Mutating a nanobody against a DUF1971 domain

The target was a DUF1971 domain-containing protein from Paracoccus.

Target sequence: MKRPDWPVDAVPYRRTPEFDETTVPKGLLRAHSTRDKTWARLHVLDGRLIFRDLIDGAELVLEPGIHPLIHPQRLHEVAILGSVRFFVEFCVRPGDSPPRT

Starting nanobody, numbered sequentially like the target rather than by an antibody scheme: QVQLQESGGGLVQAGGSLRLSCTASGRTSSIDAMGWFRQAPGKDREFVAAISVSDGSTDNAGSVKGRFTISRDNAKNTVYLQMNSLKPEDTAVYYCAAAHWYGSKDPDFYSYWGQGTQVTVSS

Predicted starting complex, target first:
Amino acid sequence: MKRPDWPVDAVPYRRTPEFDETTVPKGLLRAHSTRDKTWARLHVLDGRLIFRDLIDGAELVLEPGIHPLIHPQRLHEVAILGSVRFFVEFCVRPGDSPPRT
Amino acid sequence: QVQLQESGGGLVQAGGSLRLSCTASGRTSSIDAMGWFRQAPGKDREFVAAISVSDGSTDNAGSVKGRFTISRDNAKNTVYLQMNSLKPEDTAVYYCAAAHWYGSKDPDFYSYWGQGTQVTVSS
């Protein structure tokens, strides 16, 4: 299921390396959030993840092409269903990102 | 793919100061946070301080606030922990750690760890 999701002015500013089921930081598998003003999007490249929004209780099976918007400070977690490759993309609104030079 | 090397530990009397250094090497462009944790004998690893690589924001544990300062070298890839007014309860192995994003005090978000450096504060 896809959501209308991005603020129209949010821009990506960084991404993580690819993780797999053995390299995913364990903290993602428990309740956590991004910091204030930091949006995130999970990008599954292969395989599947379970995404659980802990505020509204929604669960999604994430596959390539399904990219939930993670709002700043919104509590969530993921679960591993088997082999997977994914990365996390971070976004800010233009006035909130420090320049990286 | 990232290696962390700490230095600066040692023995110091209570009230004294030490400065720890940590240099990251390897594929460091993916690192967004560097910080310090410590572990005293018989205790869990405890958050000390962290700094954001992208904007320089810092966070400190309450127990060290006002005494410890984390900073980042302009030459990049090196962070420091300035430890002032040291107390015997600061005695621990101090670990440098790095993560792919900043914002958590939970060691489970830190993907890379140094081998640790001993800090001993005598009374």

All structures and effects here were computed, so each outcome reflects a prediction and not a laboratory measurement.

1. The first variant changed the nanobody's Trp101 to Lys and Phe109 to Ser, both in CDR3. The predicted effect was strongly negative. Trp101 had rested against the target's Thr16, Phe19, Pro25, Leu28 and Phe90, and Phe109 against its Gly27, Leu28 and His32. The variant could not be placed reliably. A charged chain and a small polar group probably suited this largely hydrophobic surface poorly, though their effects could not be separated. The starting design remained the current lead.

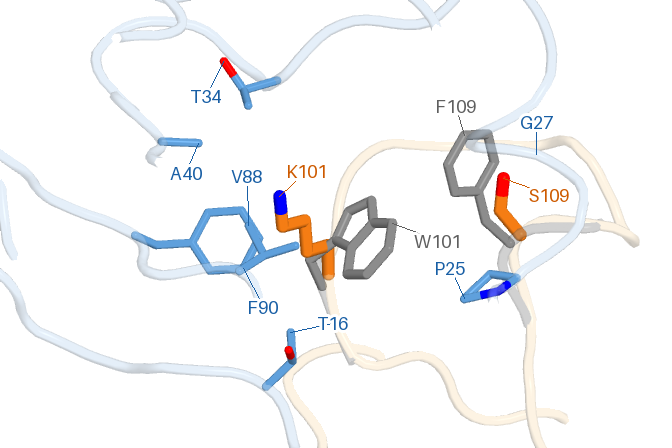
Trp101 to Lys and Phe109 to Ser, overlaid on the earlier pose near target Pro25, Gly27 and Phe90, with old side chains gray, new ones orange and target residues blue. Each close-up shows one of several predicted models, with close polar atoms joined by dashes; a bond that most other predictions lack is treated as absent in the text.

2. Mutating His100 to Asp in CDR3 was predicted to be highly deleterious. The histidine had made a backbone hydrogen bond to target Arg14 and packed against Pro17 and Phe19. No dependable pose emerged with aspartate, which probably could not replace a ring against these nonpolar neighbors, even with an arginine nearby.

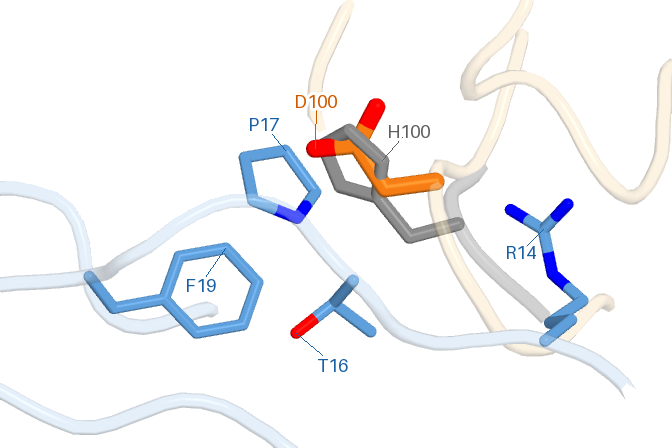
His100 to Asp, overlaid on the earlier pose beside target Arg14, Thr16, Pro17 and Phe19.

3. When His100 to Asp was paired with Tyr102 to Thr, predicted affinity again decreased sharply. Tyr102, also in CDR3, had lain against target Arg35, a contact that the shorter threonine might struggle to make. The binding mode became uncertain, but Asp100 had done that alone, so the variant revealed little about position 102.

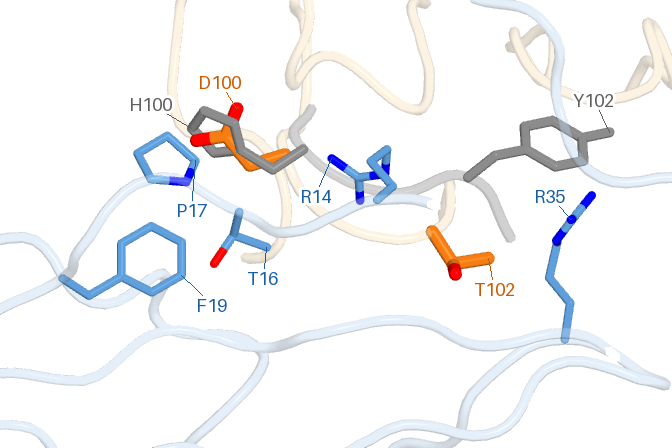
His100 to Asp and Tyr102 to Thr, with target Arg14, Pro17, Phe19 and Arg35.

4. With Ser29 to Arg in CDR1 and Asp108 to Glu in CDR3, the modelled interaction got much weaker. Ser29 had only grazed target Arg14. Asp108 had formed backbone hydrogen bonds with target Lys26 and Gly27 and a salt bridge with Arg30. The variant had no trustworthy pose. Glutamate's extra length may have disturbed that fit, or the new arginine may have been repelled by target Arg14.

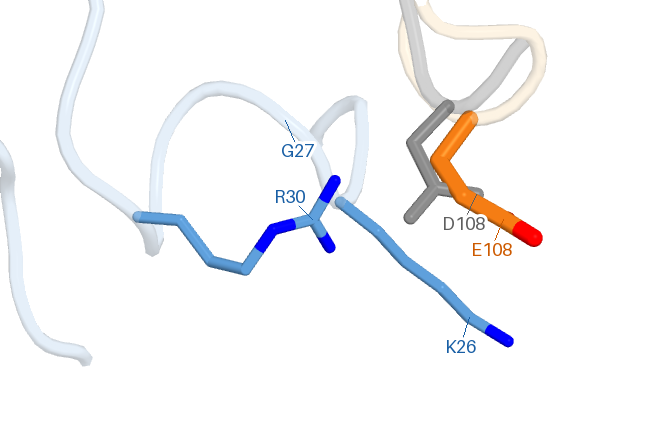
Asp108 to Glu, overlaid on the earlier pose beside target Lys26, Gly27 and Arg30.

5. Ser29 to Phe, on its own, was predicted to be neutral. Like the serine, the phenylalanine merely brushed target Arg14, suggesting that there was room for a ring but little for it to grip. The mutation was not kept.

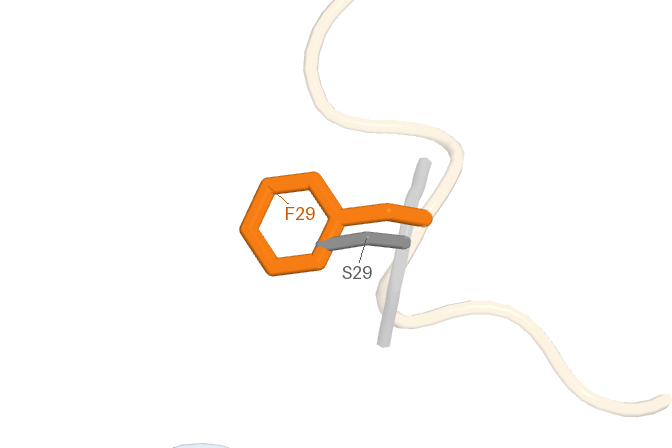
Ser29 to Phe, with no target residue close enough to be drawn.

6. The combination of His100 to Glu and Tyr102 to Leu was computed to be very unfavorable. It removed both the ring lying on target Pro17 and Phe19 and the ring lying on Arg35, and left no reliable pose. The result was consistent with an acid being unwelcome at position 100, although the leucine may have contributed.

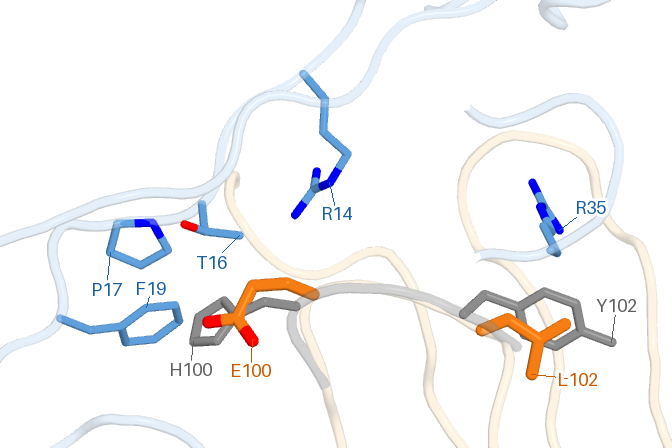
His100 to Glu and Tyr102 to Leu, overlaid on the earlier pose near target Pro17, Phe19 and Arg35.

7. Ser29 to Phe was next combined with Trp101 to Phe, and predicted affinity increased. Phe101 kept the tryptophan's contacts with target Thr16, Phe19, Pro25, Leu28 and Phe90, and also reached Val88. The smaller ring may have settled more snugly into this hydrophobic pocket. Phe29 made no lasting contact and had been neutral alone, which pointed toward position 101, though Phe101 was not tested separately. This variant became the current lead.

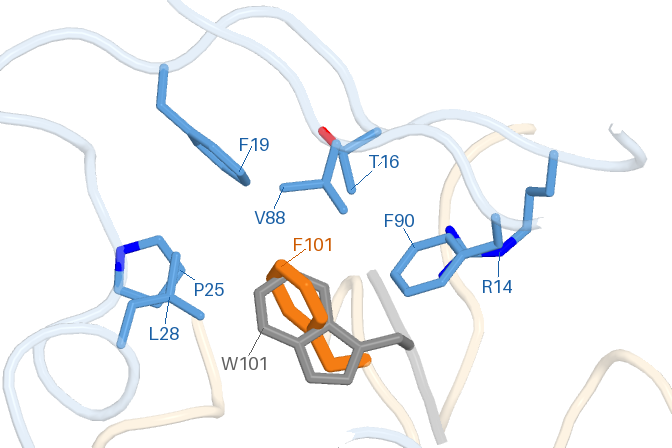
Trp101 to Phe among target Thr16, Phe19, Pro25, Leu28, Val88 and Phe90.

8. Changing Ser57 to Arg in CDR2 together with Asp108 to Phe had a large negative predicted effect. Ser57 had hydrogen-bonded to target Arg35, and Asp108 had paired with target Arg30. The variant could not be positioned with confidence. One mutation brought like charges together and the other removed a salt bridge, so either could have been responsible.

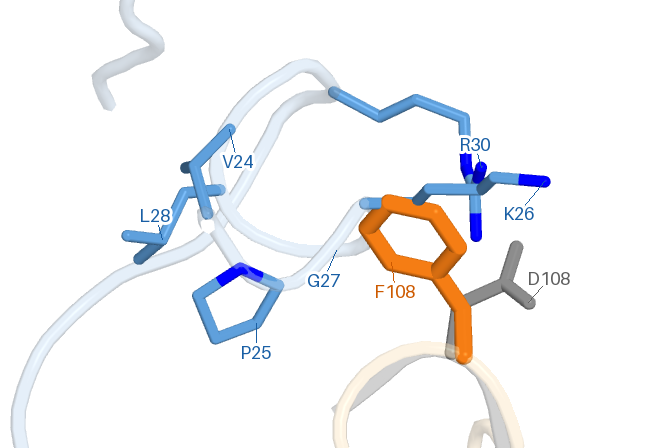
Asp108 to Phe, overlaid on the earlier pose near target Lys26, Gly27, Leu28 and Arg30.

9. Asp55 to Arg, in CDR2, made the modelled interaction far weaker. The aspartate had formed a salt bridge with target Arg35, and no convincing pose was found once its charge was reversed. Replacing attraction with repulsion was the likely cause, perhaps compounded by arginine's bulk.

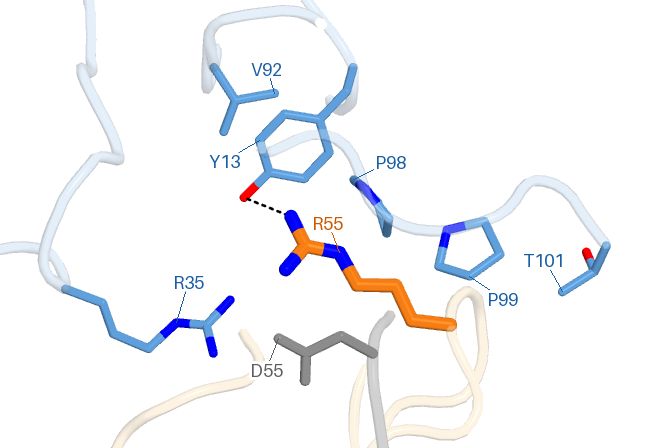
Asp55 to Arg, with target Tyr13, Arg35, Val92 and Pro98.

10. The CDR2 mutations Val53 to Thr and Ser54 to Tyr were together predicted to be beneficial. Position 53 stayed in marginal contact with target Thr101. Whereas Ser54 had packed only on target Pro98, Tyr54 also lay against Tyr13 and Arg35 and hydrogen-bonded to the backbone of Asp96. The salt bridge to Arg35 passed from the nanobody's Asp55 to its Asp32. The tyrosine's wider reach offered a plausible explanation, but neither mutation was tested alone. Both were carried into the current lead.

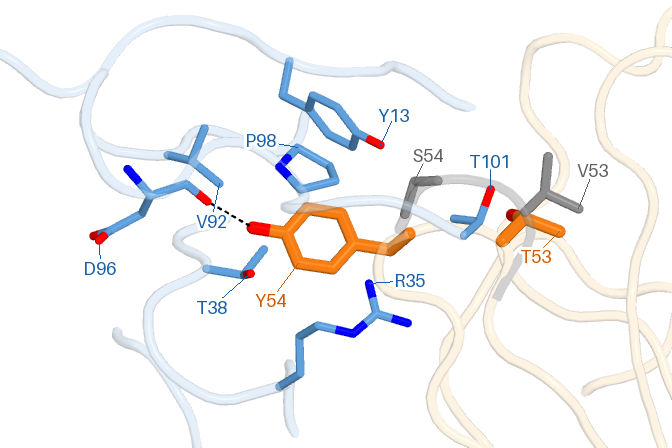
Val53 to Thr and Ser54 to Tyr, with target Tyr13, Arg35, Asp96, Pro98 and Thr101.

11. Asp55 to Ser was computed to be strongly unfavorable. In the current lead, Asp55 packed on target Pro99, whereas serine only skimmed Pro98, Pro99 and Thr101. The nanobody's Ser52 also lost its hydrogen bond to target Arg35, while its Ser30 gained contact with Pro17. Even without its salt bridge, the aspartate may have helped through its negative charge or by holding CDR2 in shape.

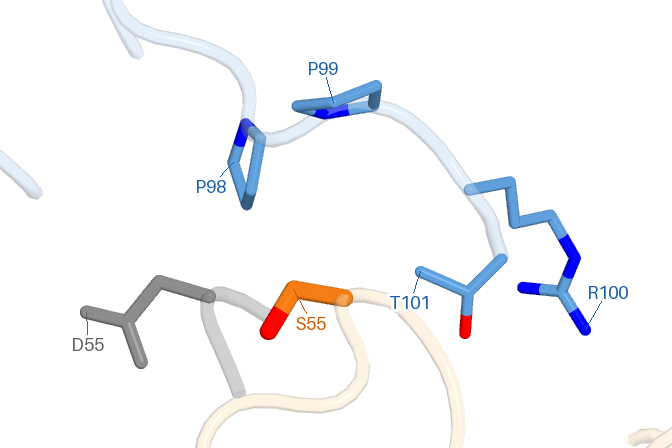
Asp55 to Ser near target Pro98, Pro99, Arg100 and Thr101.

12. Predicted affinity was essentially unchanged by Phe109 to Tyr. The ring still packed on target Gly27 and His32, and it gained a hydrogen bond to the Gly27 backbone but lost contact with Leu28. These changes may have cancelled out, and the current lead kept Phe109.

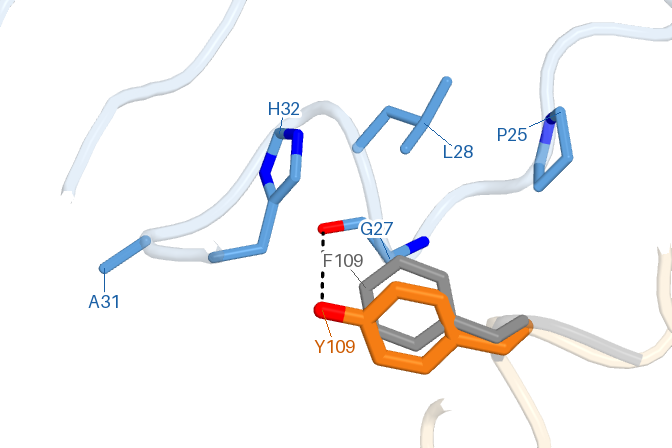
Phe109 to Tyr beside target Gly27, Leu28 and His32.

13. In CDR1, Ser30 to Asp was predicted to be neutral. The backbone hydrogen bond to target Arg14 survived, as might be expected of a bond that needs no particular side chain. Aspartate added packing on target Pro17 but formed no salt bridge with the arginine, and it was not adopted.

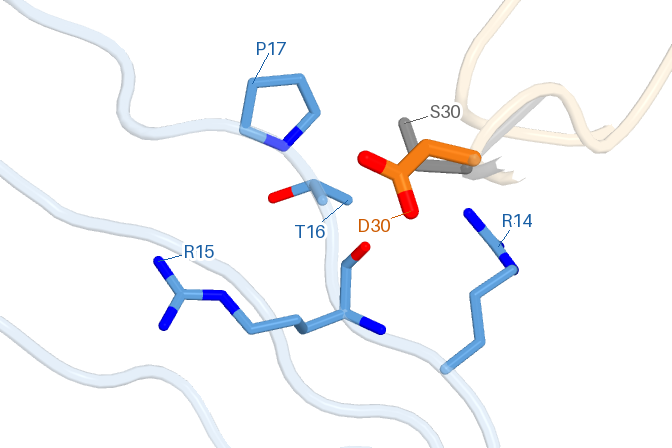
Ser30 to Asp alongside target Arg14, Arg15, Thr16 and Pro17.

14. Phe109 to Asn caused a large decrease in predicted affinity. Asparagine hydrogen-bonded to the backbone of target Gly27 and Leu28 but gave up the ring's packing on Leu28 and His32. Elsewhere, the backbone bond to target Arg14 moved from the nanobody's Ser30 to Ile31, and target Arg35 lost Asp32 and Ser52 as partners while regaining Asp55. Since tyrosine had been tolerated, the position seemed to need an aromatic surface more than extra hydrogen bonds.

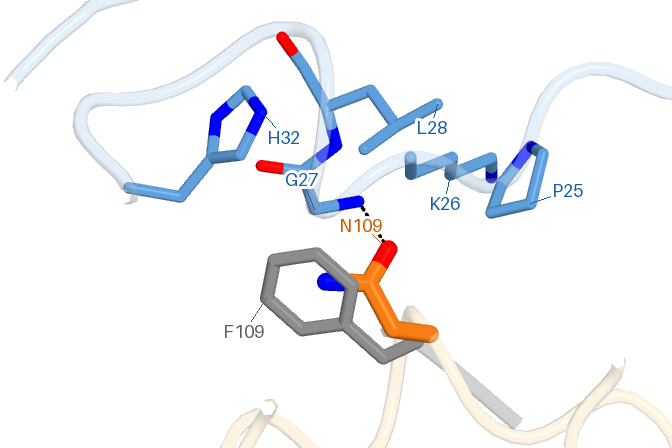
Phe109 to Asn near target Lys26, Gly27, Leu28 and His32.

15. For Asp108 to Pro, the predicted effect was severely negative. Proline has no charge to pair with target Arg30, and it lacks the backbone NH that may have served in bonding to the helical Lys26 and Gly27. It can also distort a loop. The pose was too uncertain to show which mattered most.

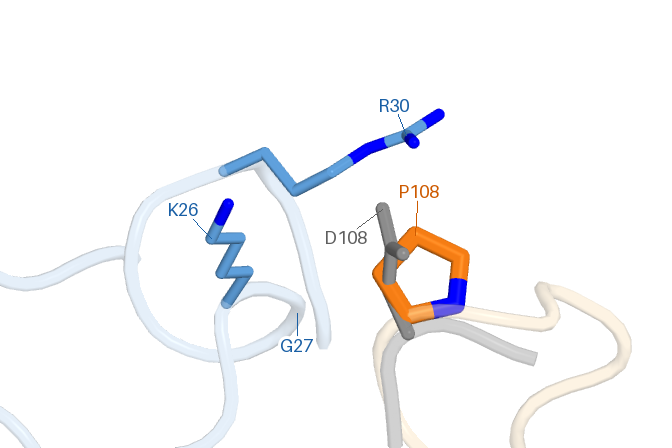
Asp108 to Pro, with target Lys26, Gly27 and Arg30.

16. A variant carrying Ser30 to Leu and Asp55 to Trp was predicted to be markedly deleterious. Leu30 kept the backbone bond to target Arg14 and touched Pro17, much as the harmless Asp30 had. Trp55 packed on target Arg35, Val92 and Pro98 instead of Pro99, but the nanobody's Asp32, Ser52 and Tyr54 all lost their interactions with Arg35. The bulky ring may have displaced these partners, though the pairing left its role unproven.

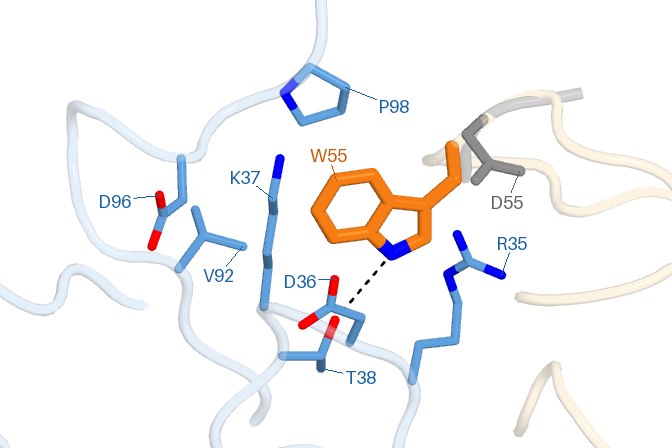
Asp55 to Trp near target Arg35, Val92, Asp96 and Pro98.

17. Asp55 to Gly combined with His100 to Asp weakened the modelled interaction greatly. Asp55 had touched target Pro99, while His100 had bonded to Arg14 and packed on Thr16, Pro17 and Phe19. No credible pose remained. Asp100 had already been damaging alone in the starting design, so the glycine's share was unknown.

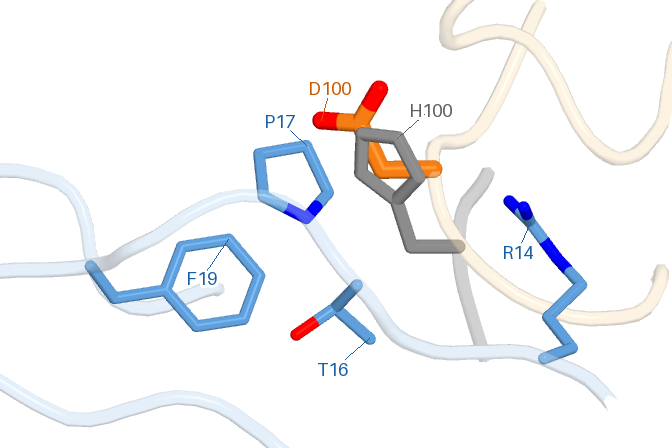
His100 to Asp, with target Arg14, Thr16, Pro17 and Phe19.

18. Ile31 to Tyr, in CDR1, was computed to be favorable. Isoleucine had made no consistent target contact, and tyrosine only lightly touched target Arg14. Packing on that arginine shifted from the nanobody's Asp32 to its Ser30. These small changes did not clearly explain the gain, which may have come from a subtle repositioning of the loop. The variant became the current lead.

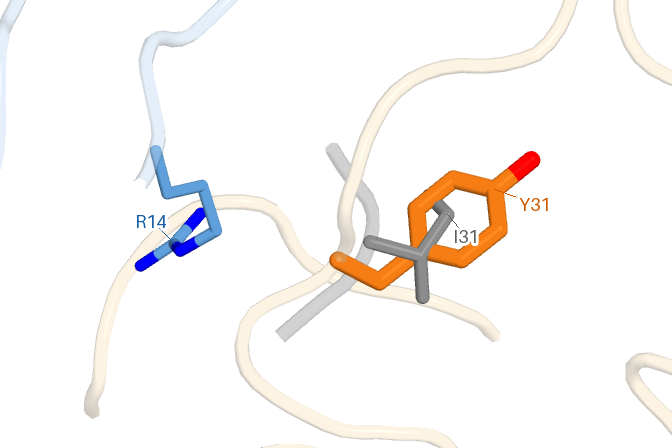
Ile31 to Tyr near target Arg14.

19. With Phe101 to Leu, predicted affinity decreased substantially. Leucine still contacted target Thr16, Phe19, Leu28, Val88 and Phe90 but no longer reached Pro25. The nanobody's Tyr102 gained contact with Phe90, while its Ser30 lost both its hydrogen bond and its packing with target Arg14. Hydrophobicity alone appeared insufficient, and the pocket probably needed a broad, flat ring. The current lead kept Phe101.

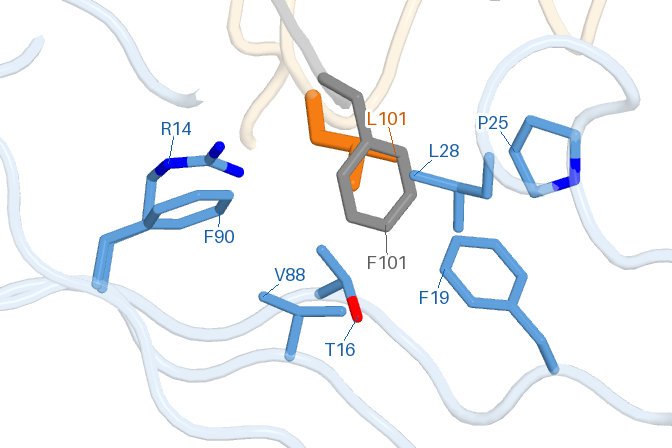
Phe101 to Leu among target Phe19, Pro25, Leu28, Val88 and Phe90.

The best design overall was variant 18, which carried Ser29 to Phe, Ile31 to Tyr, Val53 to Thr, Ser54 to Tyr and Trp101 to Phe. Its predicted affinity was far higher than that of the starting nanobody, and its interface was modelled with confidence. In this complex, Phe29 packed on target Thr16 and Pro17, and Asp32 formed salt bridges with target Arg14 and Arg35.

Final sequence: QVQLQESGGGLVQAGGSLRLSCTASGRTFSYDAMGWFRQAPGKDREFVAAISTYDGSTDNAGSVKGRFTISRDNAKNTVYLQMNSLKPEDTAVYYCAAAHFYGSKDPDFYSYWGQGTQVTVSS

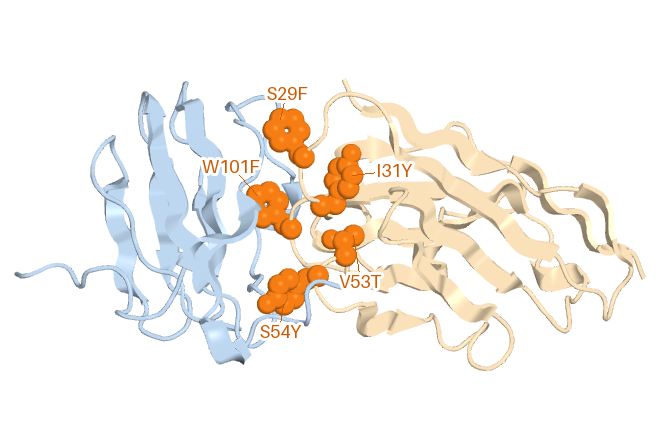
The whole final complex, with the target pale blue, the nanobody pale orange and the side chains that differ from the start shown as orange spheres.

Against this target, the predictions favored rings in CDR3: Phe101 in the pocket lined by target Phe19, Pro25, Leu28, Val88 and Phe90, His100 against target Pro17 and Phe19, and Phe or Tyr at 109 against target Gly27 and His32. They also favored Tyr31, and Tyr54 (introduced with Thr53) reaching target Tyr13 and Pro98. Acidic nanobody residues complemented the target's arginines, with Asp106 and Asp108 at Arg30 and Asp32 at Arg14 and Arg35, although Asp32 and Asp106 were never varied. Positions 29 and 30 tolerated the single mutations tried.

The predictions argued against an acid at nanobody position 100, non-aromatic side chains at 101 or 109, and replacing Asp55 or Asp108, even where new contacts appeared. They favored a binder that covered the hydrophobic surface with well-fitting rings while keeping its aspartates near the surrounding arginines.